A lone proline stands out at this site on a bacterial DM2 domain-containing protein, in a mostly polar loop between a helix and a strand. The binder designed against it is a 121-residue nanobody.

Target sequence, possibly one domain of the full protein: MAKTPTAAAAAPKTGGIHAPIQPSEDLAAIVGNDRLPRSEVIKKVWDYIKANNLQNPENKREIVADEKLKKIFGKDKVTMFEMNKHLAGHMKA

Starting nanobody: QVQLVESGGALVQPGGSLRLSCAASGFIFGILAMRWYRQAPGKEREWVAGIWLSDGSTSYEDSVEGRFTISRDDARNTVYLQMNSLKPEDTAVYYCAALRRVSGERLKYYWGQGTQVTVSS

The predicted pose of the binder on its target:
């Protein structure tokens, strides 16, 4: 017998960046409220950064936070690697 | 402390042009970028255009690219937004903002009071 409709119903979706996540309120101000795969959320954040000219031209690995991004980063600027760490905390499965 | 004063907002017909000015005064040392934002009634403030002072590079929000041009006059500590081919959807209060380094890793945005642009159809 299906060992547990709960286990089947709770079976993890594909893991990693493909599983849909719920953005936090702060992240939703940038990417919207829709559940999306992590990969799509990250892409939308990069689209936002480029569209708002938030990369430091003297060091393009450095992201300068605007008011929306500062709520996510808690800092005025971050590296690209730091940004992904902060974004992960704002994506709820 | 940076003070920003916008001017040049007016009522214009669709297809018209305006030039907005943003004069910066006070302690303007350390400004990295000047940016224009706009806020239409009932909407969030949105970024429109920006210029990085280090290399003069500019960028624009998609709906205004090709119609708006940001420029600067360093001698007057003033940034301009030349707005051509204006449309009713450009109607908004336009705000100037300065991104300034206040210490090594600390940055701060300073805001003007805004200037009203109305494009009547």
């Amino acid at each position: 017998m299906a060992k547990t409709p709960t286990a089947a119903a709770a079976a993890p979706k594909t893991g990693g960046i493909h599983a849909p996540i719920q953005p936090s309120e702060d992240l939703a101000a940038i990417v919207g409220n829709d559940r999306l795969p992590r990969s799509e959320v990250i892409k939308k954040v990069w689209d936002y950064i480029k569209a708002n000219n938030l990369q430091n031209p003297e060091n393009k690995r450095e992201i300068v936070a605007d008011e929306k991004l500062k709520k996510i980063f808690g800092k005025d600027k971050v590296t690209m690697f730091e940004m992904n760490k902060h974004l992960a905390g704002h994506m709820k499965a | 402390q940076v003070q920003l004063v916008e001017s040049g907002g007016a009522l214009v017909q669709p297809g018209g042009s305006l030039r907005l000015s943003c004069a910066a005064s006070g302690f303007i040392f350390g400004i990295l970028a000047m940016r224009w934002y706009r806020q239409a009634p009932g909407k969030e403030r949105e970024w429109v255009a920006g210029i990085w002072l280090s290399d003069g590079s500019t960028s624009y929000e998609d709906s205004v690219e090709g119609r708006f041009t940001i420029s600067r006059d360093d001698a007057r500590n003033t940034v301009y937004l030349q707005m051509n081919s204006l449309k009713p959807e450009d109607t908004a209060v336009y705000y100037c903002a300065a991104l300034r380094r206040v210490s090594g890793e600390r940055l701060k945005y300073y805001w003007g009071q805004g200037t009203q642009v109305t494009v009547s159809s």

All structures and binding outcomes here come from computation, not experiment. Residues are numbered sequentially along each chain, not by an antibody scheme. Each trial mutates the parent, the best nanobody so far, and is compared with it. The first parent is the starting design, which has no reliably modelled position on the target.

## Trial 1: positions 52, 55 and 107

With W52->F and D55->N in CDR2 and L107->V in CDR3, computed binding goes down. Two hydrophobic side chains shrink and a negative charge is removed. Neither design is placed with confidence, so contacts cannot explain the loss, and the parent stays.

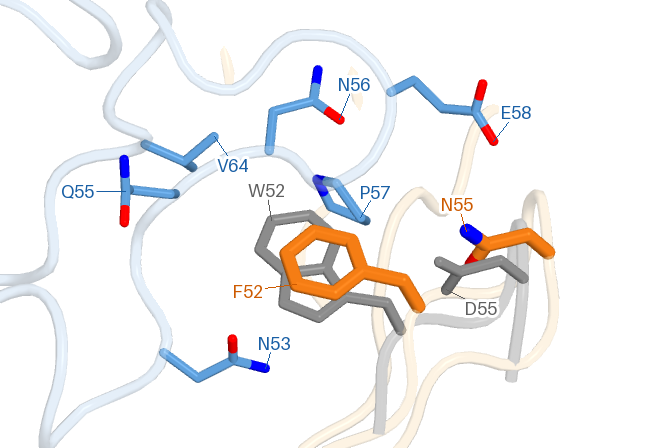
W52->F and D55->N near target N53, P57 and E58, with old side chains in gray, new ones in orange and target residues in blue. Each close-up shows one of several predicted models, with close polar atoms joined by dashes; the text goes by what most predictions agree on, which may be fewer bonds.

## Trial 2: positions 52 and 59

The CDR2 pair W52->Y and S59->H comes out behind in the prediction. A phenol replaces the larger indole, and an imidazole replaces a small hydroxyl. Without a dependable model of either complex the cause is unknown, and both are dropped.

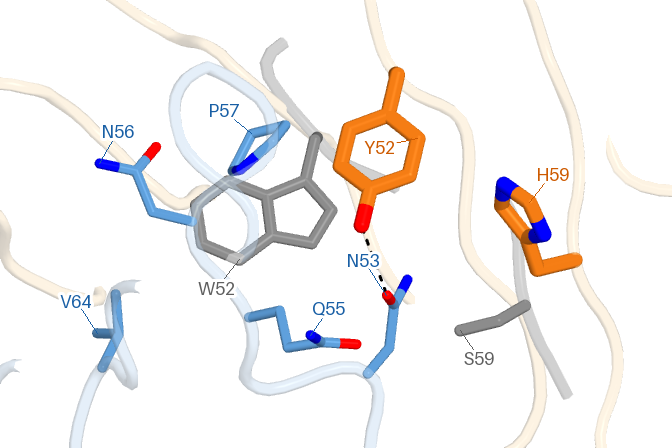
W52->Y and S59->H with target N53, Q55, N56 and P57.

## Trial 3: positions 35 and 54

R35->N in CDR1 and S54->L in CDR2 make a poorer predicted binder. The variant gives up a long cationic side chain and gains a hydrophobic one, yet still finds no definite place on the target. It is set aside.

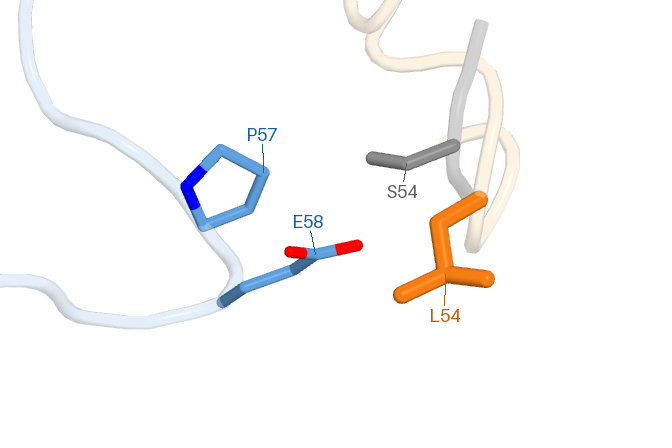
S54->L beside target P57 and E58.

## Trial 4: positions 55 and 105

Combining D55->N in CDR2 with E105->Y in CDR3 underperforms in silico. Both mutations remove a carboxylate, but there is no trustworthy interface from which to judge whether charge matters. The parent is unchanged.

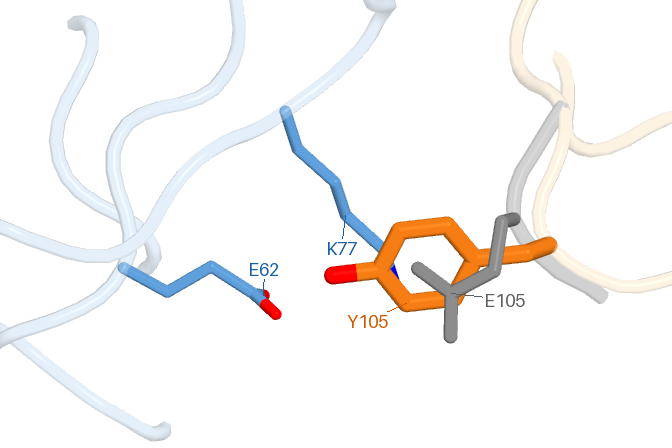
E105->Y with target E62 and K77.

## Trial 5: positions 55, 104 and 109

D55->N in CDR2, together with G104->E and Y109->L in CDR3, is predicted to be harmful. CDR3 loses a flexible glycine and an aromatic ring, and the binding mode stays unresolved. The starting design remains the parent.

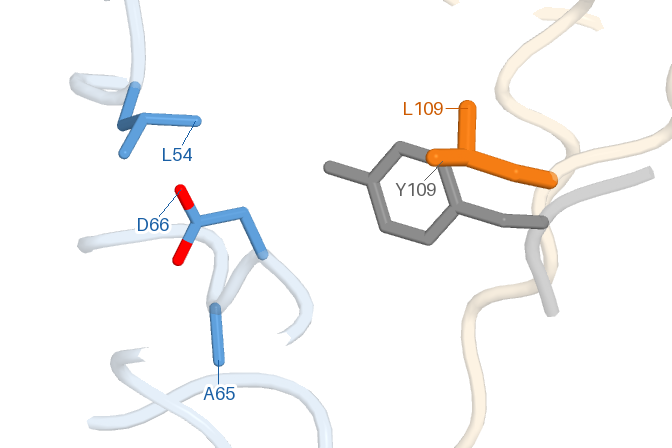
Y109->L near target L54, A65 and D66.

## Trial 6: positions 104 and 109

G104->D and Y109->F, both in CDR3, send computed binding sharply up, and the variant becomes the parent. The nanobody now takes a well-defined position. Its F109 rests against target V64 and D66, and its D104 forms a backbone hydrogen bond with target K77.

A ring without a hydroxyl may suit the nonpolar valine better, while replacing glycine may restrict the loop to a useful shape. The two mutations arrive together, so neither can take the credit alone.

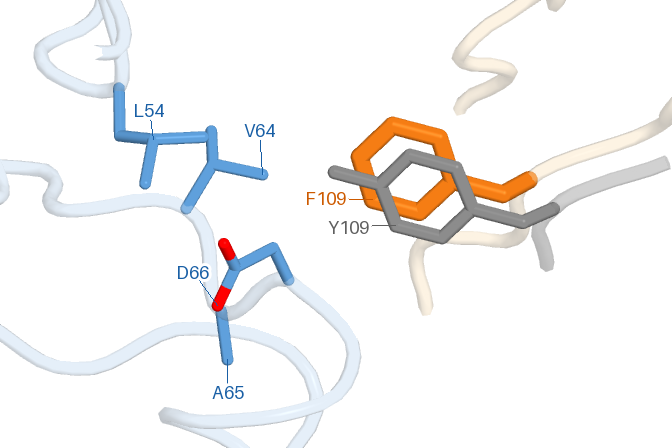
Y109->F with target L54, V64, A65 and D66.

## Trial 7: positions 52 and 104

W52->F in CDR2 with D104->E in CDR3 comes out far behind in the prediction and is discarded. In the parent, W52 hydrogen-bonds to target N53 and lies along N53, Q55, N56 and P57. The variant has no reliable placement. Phenylalanine offers less surface and lacks the indole NH, a plausible cause, though the longer acid at 104 could also disturb the backbone bond to target K77.

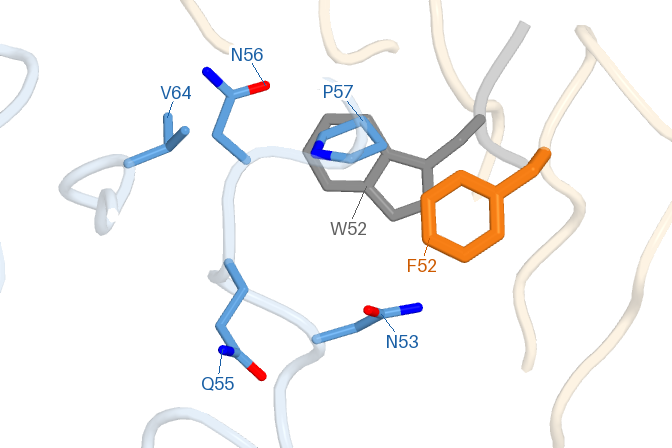
W52->F with target N53, Q55, N56 and P57.

## Trial 8: positions 55, 101 and 104

D55->N in CDR2, with R101->K and D104->N in CDR3, leaves computed binding about level, so the parent stays. N104 keeps the backbone hydrogen bond to target K77, which suggests that a negative charge is not essential there. N55 only grazes target P57 and E58, whereas D55 sits against P57.

The parent's R101 forms a salt bridge with target E62 but also lies near the like-charged target K77. K101 makes no lasting contact, so the lost attraction and the relieved repulsion may offset each other.

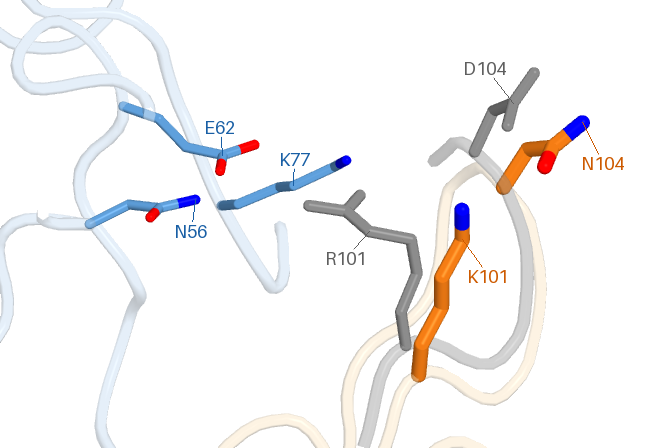
R101->K and D104->N with target N56, E62 and K77.

## Trial 9: positions 35 and 104

R35->Y in CDR1 and D104->W in CDR3 give a far poorer predicted binder, which is not kept. The parent's R35 hydrogen-bonds to the backbone of target N52 and N53, where a helix ends, while the variant has no settled interface. Tyrosine probably cannot match arginine's reach and multiple donors, and a bulky tryptophan may disrupt CDR3 near target K77.

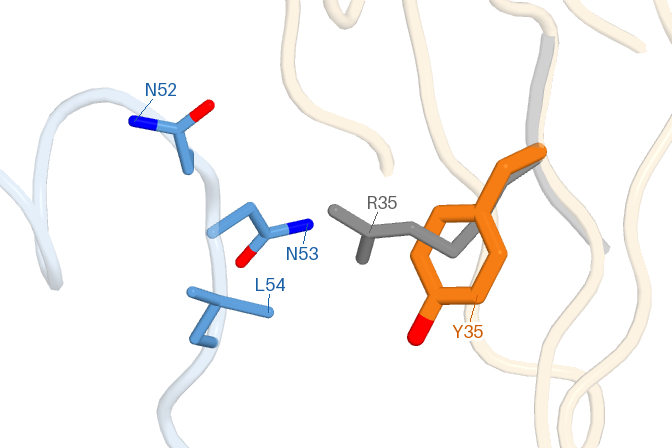
R35->Y laid onto the parent's pose, with target N52, N53 and L54.

## Trial 10: positions 52, 54 and 107

Under W52->F and S54->D in CDR2 and L107->V in CDR3, computed binding drops steeply and the defined pose is lost. The parent's S54 touches target E58, so an aspartate there could be repelled. Its L107 contacts target V64, D76 and K77, a span that valine may be too short to cover. With the indole at 52 also gone, the cause cannot be isolated, and the parent stands.

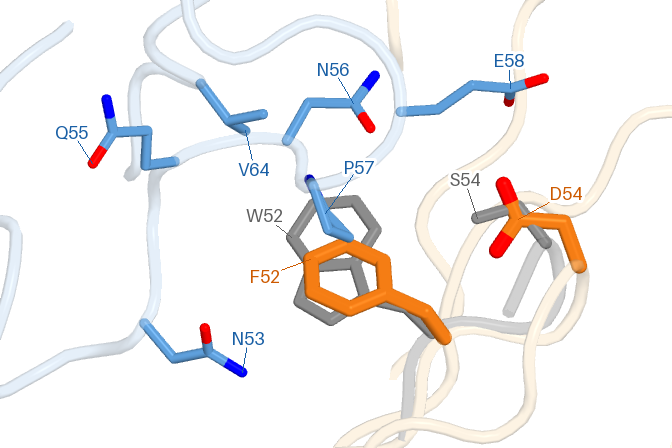
W52->F and S54->D laid onto the parent's pose, with target N53, P57 and E58.

## Trial 11: positions 35 and 109

R35->E in CDR1 plus F109->D in CDR3 is predicted to be very harmful and is rejected. No convincing complex remains. Glutamate cannot donate the hydrogen bonds that R35 makes to the target backbone at N52 and N53. Aspartate at 109 would put a charge beside nonpolar target V64 and acidic D66. Either change could account for the loss.

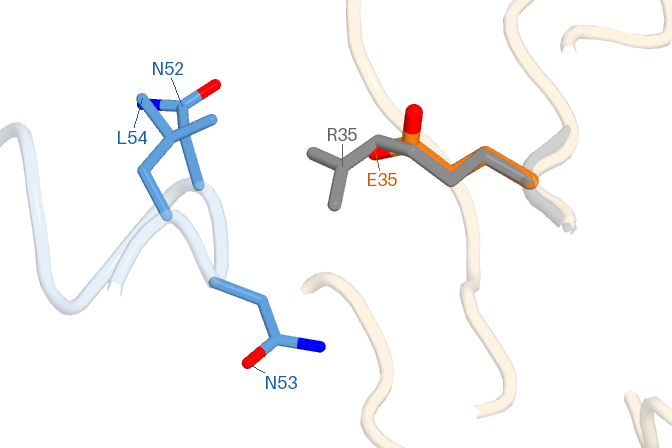
R35->E superimposed on the parent's pose, near target N52, N53 and L54.

## Trial 12: positions 106 and 107

The adjacent CDR3 mutations R106->L and L107->F underperform by a wide margin in silico. The parent holds target D76 through a salt bridge from R106 and a backbone hydrogen bond from L107. Leucine cannot form that salt bridge, and a rigid phenyl ring may fit poorly between target V64 and K77. The variant's placement is uncertain, and the parent is retained.

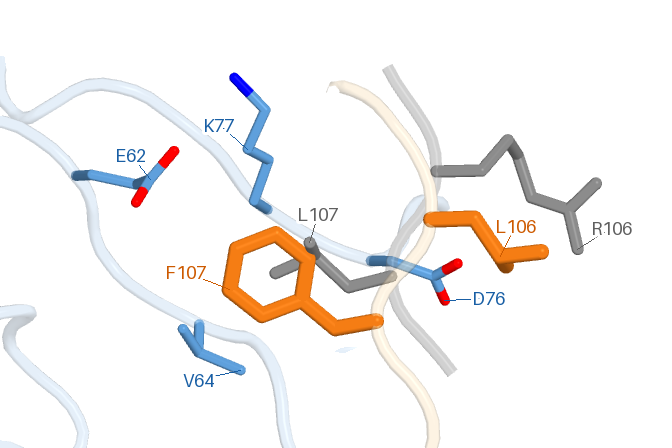
R106->L and L107->F with target V64, D76 and K77.

## Trial 13: positions 55, 107 and 109

D55->Q in CDR2, with L107->I and F109->Y in CDR3, comes out behind in the prediction and is not adopted. The pose is still well defined. Q55 contacts target E58 in place of P57, and the binder's S54 gains a hydrogen bond to E58. I107 keeps its contacts with target V64 and K77 and its backbone bond to D76, but no longer nestles against D76.

Y109 hydrogen-bonds to the backbone of target A65 and loses the contact with V64. The new hydrogen bonds may not repay that lost nonpolar contact, although the other mutations could contribute.

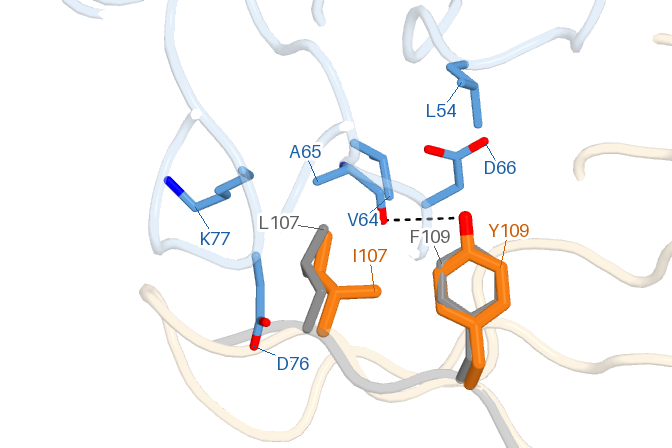
L107->I and F109->Y with target V64, A65, D66, D76 and K77.

## Trial 14: positions 57, 105 and 109

S57->G in CDR2, with E105->I and F109->N in CDR3, takes computed binding far down, leaving no clear binding mode. The parent's S57 only brushes target P57, so the CDR3 changes are the likelier causes. Isoleucine cannot replace E105's salt bridge to target K77, and a small amide offers target V64 little nonpolar surface. None is carried forward.

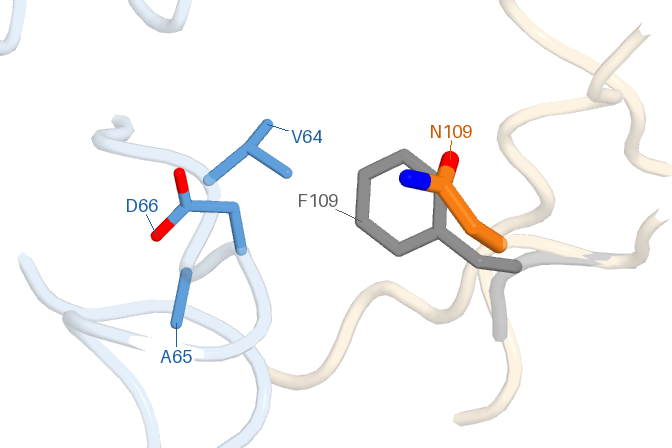
F109->N laid onto the parent's pose, with target V64, A65 and D66.

## Trial 15: positions 52 and 109

A variant with W52->F in CDR2 and F109->L in CDR3 is a much poorer predicted binder and is dropped. Both positions stay hydrophobic, yet the nanobody can no longer be placed reliably. This suggests that size and shape matter along the target's N53 to P57 loop, over its V64 and D66, or at both.

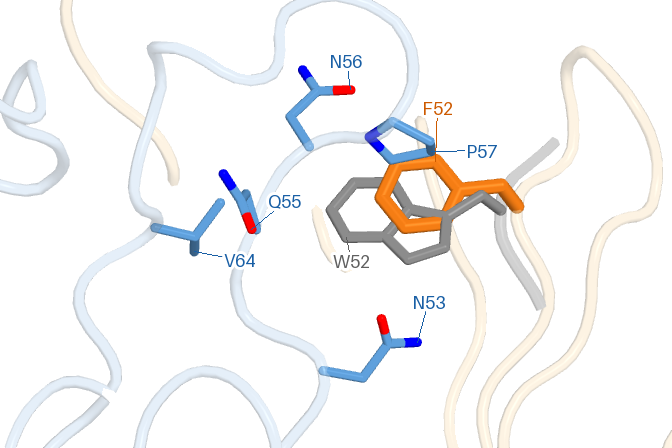
W52->F overlaid on the parent's pose, with target N53, P57 and V64.

## Trial 16: positions 52 and 101

W52->F in CDR2 and R101->E in CDR3 fall far behind in the prediction, and the parent holds. The variant yields no firm pose. Besides removing the indole's hydrogen bond to target N53, it replaces the salt-bridge partner of target E62 with an acid, which would be expected to repel it.

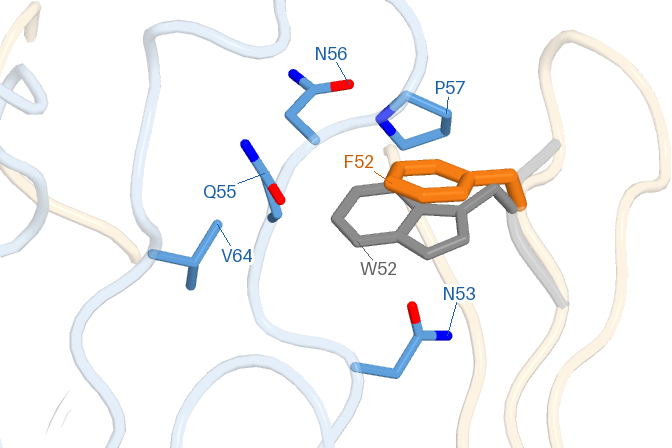
W52->F laid onto the parent's pose, beside target N53, Q55, N56 and P57.

## Trial 17: positions 32, 59 and 107

L32->I in CDR1, S59->G in CDR2 and L107->I in CDR3 strongly outperform the parent in silico, and all are carried forward. Position 32 has no persistent target contact before or after. G59 gives up serine's hydrogen bond to target N53 and only skims that residue. I107 sits against target V64 and K77 and keeps the backbone bond to D76, though not leucine's packing there.

Elsewhere, the binder's R101 is no longer close to target K77, which may ease repulsion. The contacts otherwise say little about so large a gain. Since L107->I also appears in the losing variant of trial 13, it cannot be credited alone.

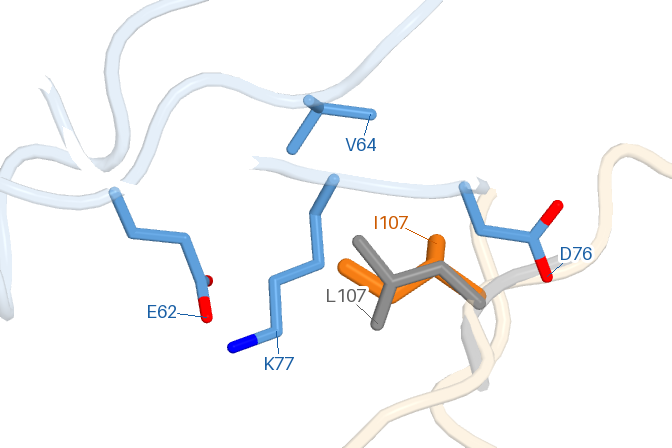
L107->I with target E62, V64, D76 and K77.

## Trial 18: positions 28 and 105

With I28->T in CDR1 and E105->D in CDR3, computed binding goes up, and this variant becomes the parent. Neither residue at 28 engages the target steadily, and D105 retains the salt bridge to target K77. The shorter acid may hold that pair with less flexibility, or threonine may suit CDR1 better. The contacts do not distinguish these explanations.

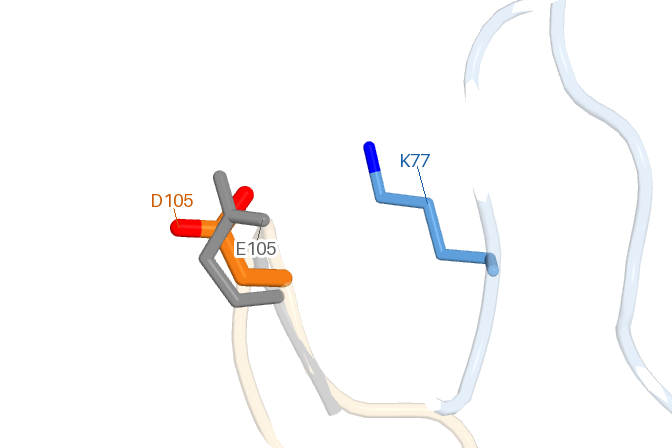
E105->D beside target K77.

## Trial 19: positions 52, 57 and 99

W52->L and S57->V in CDR2, with L99->V in CDR3, are predicted to be highly harmful and are not kept. The modelled interface loses its definition. Leucine lacks both the broad face that W52 lays on the target loop and its donor for target N53. Valine at 99 may fall short of target V64, which L99 touches, while valine at 57 adds bulk near target P57.

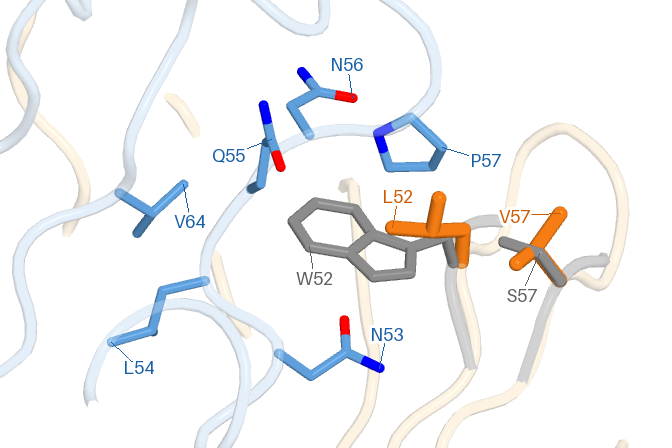
W52->L and S57->V laid onto the parent's pose, with target N53, Q55, N56 and P57.

## The best design

The best design is that of trial 18, a far better predicted binder than the start, with a confidently modelled interface. It carries I28->T, L32->I, S59->G, G104->D, E105->D, L107->I and Y109->F.

Final nanobody: QVQLVESGGALVQPGGSLRLSCAASGFTFGIIAMRWYRQAPGKEREWVAGIWLSDGSTGYEDSVEGRFTISRDDARNTVYLQMNSLKPEDTAVYYCAALRRVSDDRIKFYWGQGTQVTVSS

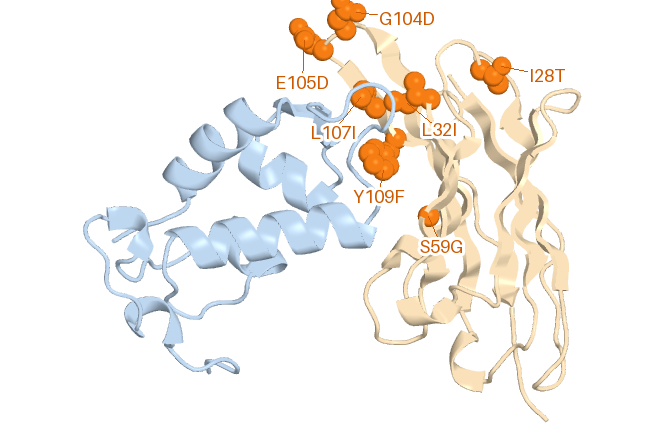
The whole final complex, with the target in pale blue, the binder in pale orange and side chains that differ from the start as orange spheres.

## What the predictions favor

The predictions favor a nonpolar cluster around target V64, formed by the binder's L99, I107 and F109. The best design has medium aliphatic side chains at 99 and 107 and an unsubstituted phenyl ring at 109. Complementary charges surround the cluster: binder R101, D105 and R106 pair with target E62, K77 and D76, respectively, and framework E44, never varied, pairs with target K68. At binder position 104, aspartate or asparagine appears acceptable.

Along the target's N52 to E58 stretch, the models favor tryptophan at binder position 52, for its broad surface and hydrogen bond, and arginine at 35, to bond with the target backbone. The binder's S54 and D55 rest against target E58 and P57, and its untested framework W47 covers target A51 to N53.

The predictions argue against replacing the binder's W52 or R35, putting leucine or a small polar residue at 109, using valine or phenylalanine at 107, removing the charges at 105 or 106, and placing acids opposite target E58, E62 or D66. Every trial changes several residues at once, so these preferences are inferences from combinations. The most often repeated pattern is that every variant lacking W52 is a poorer predicted binder than its parent.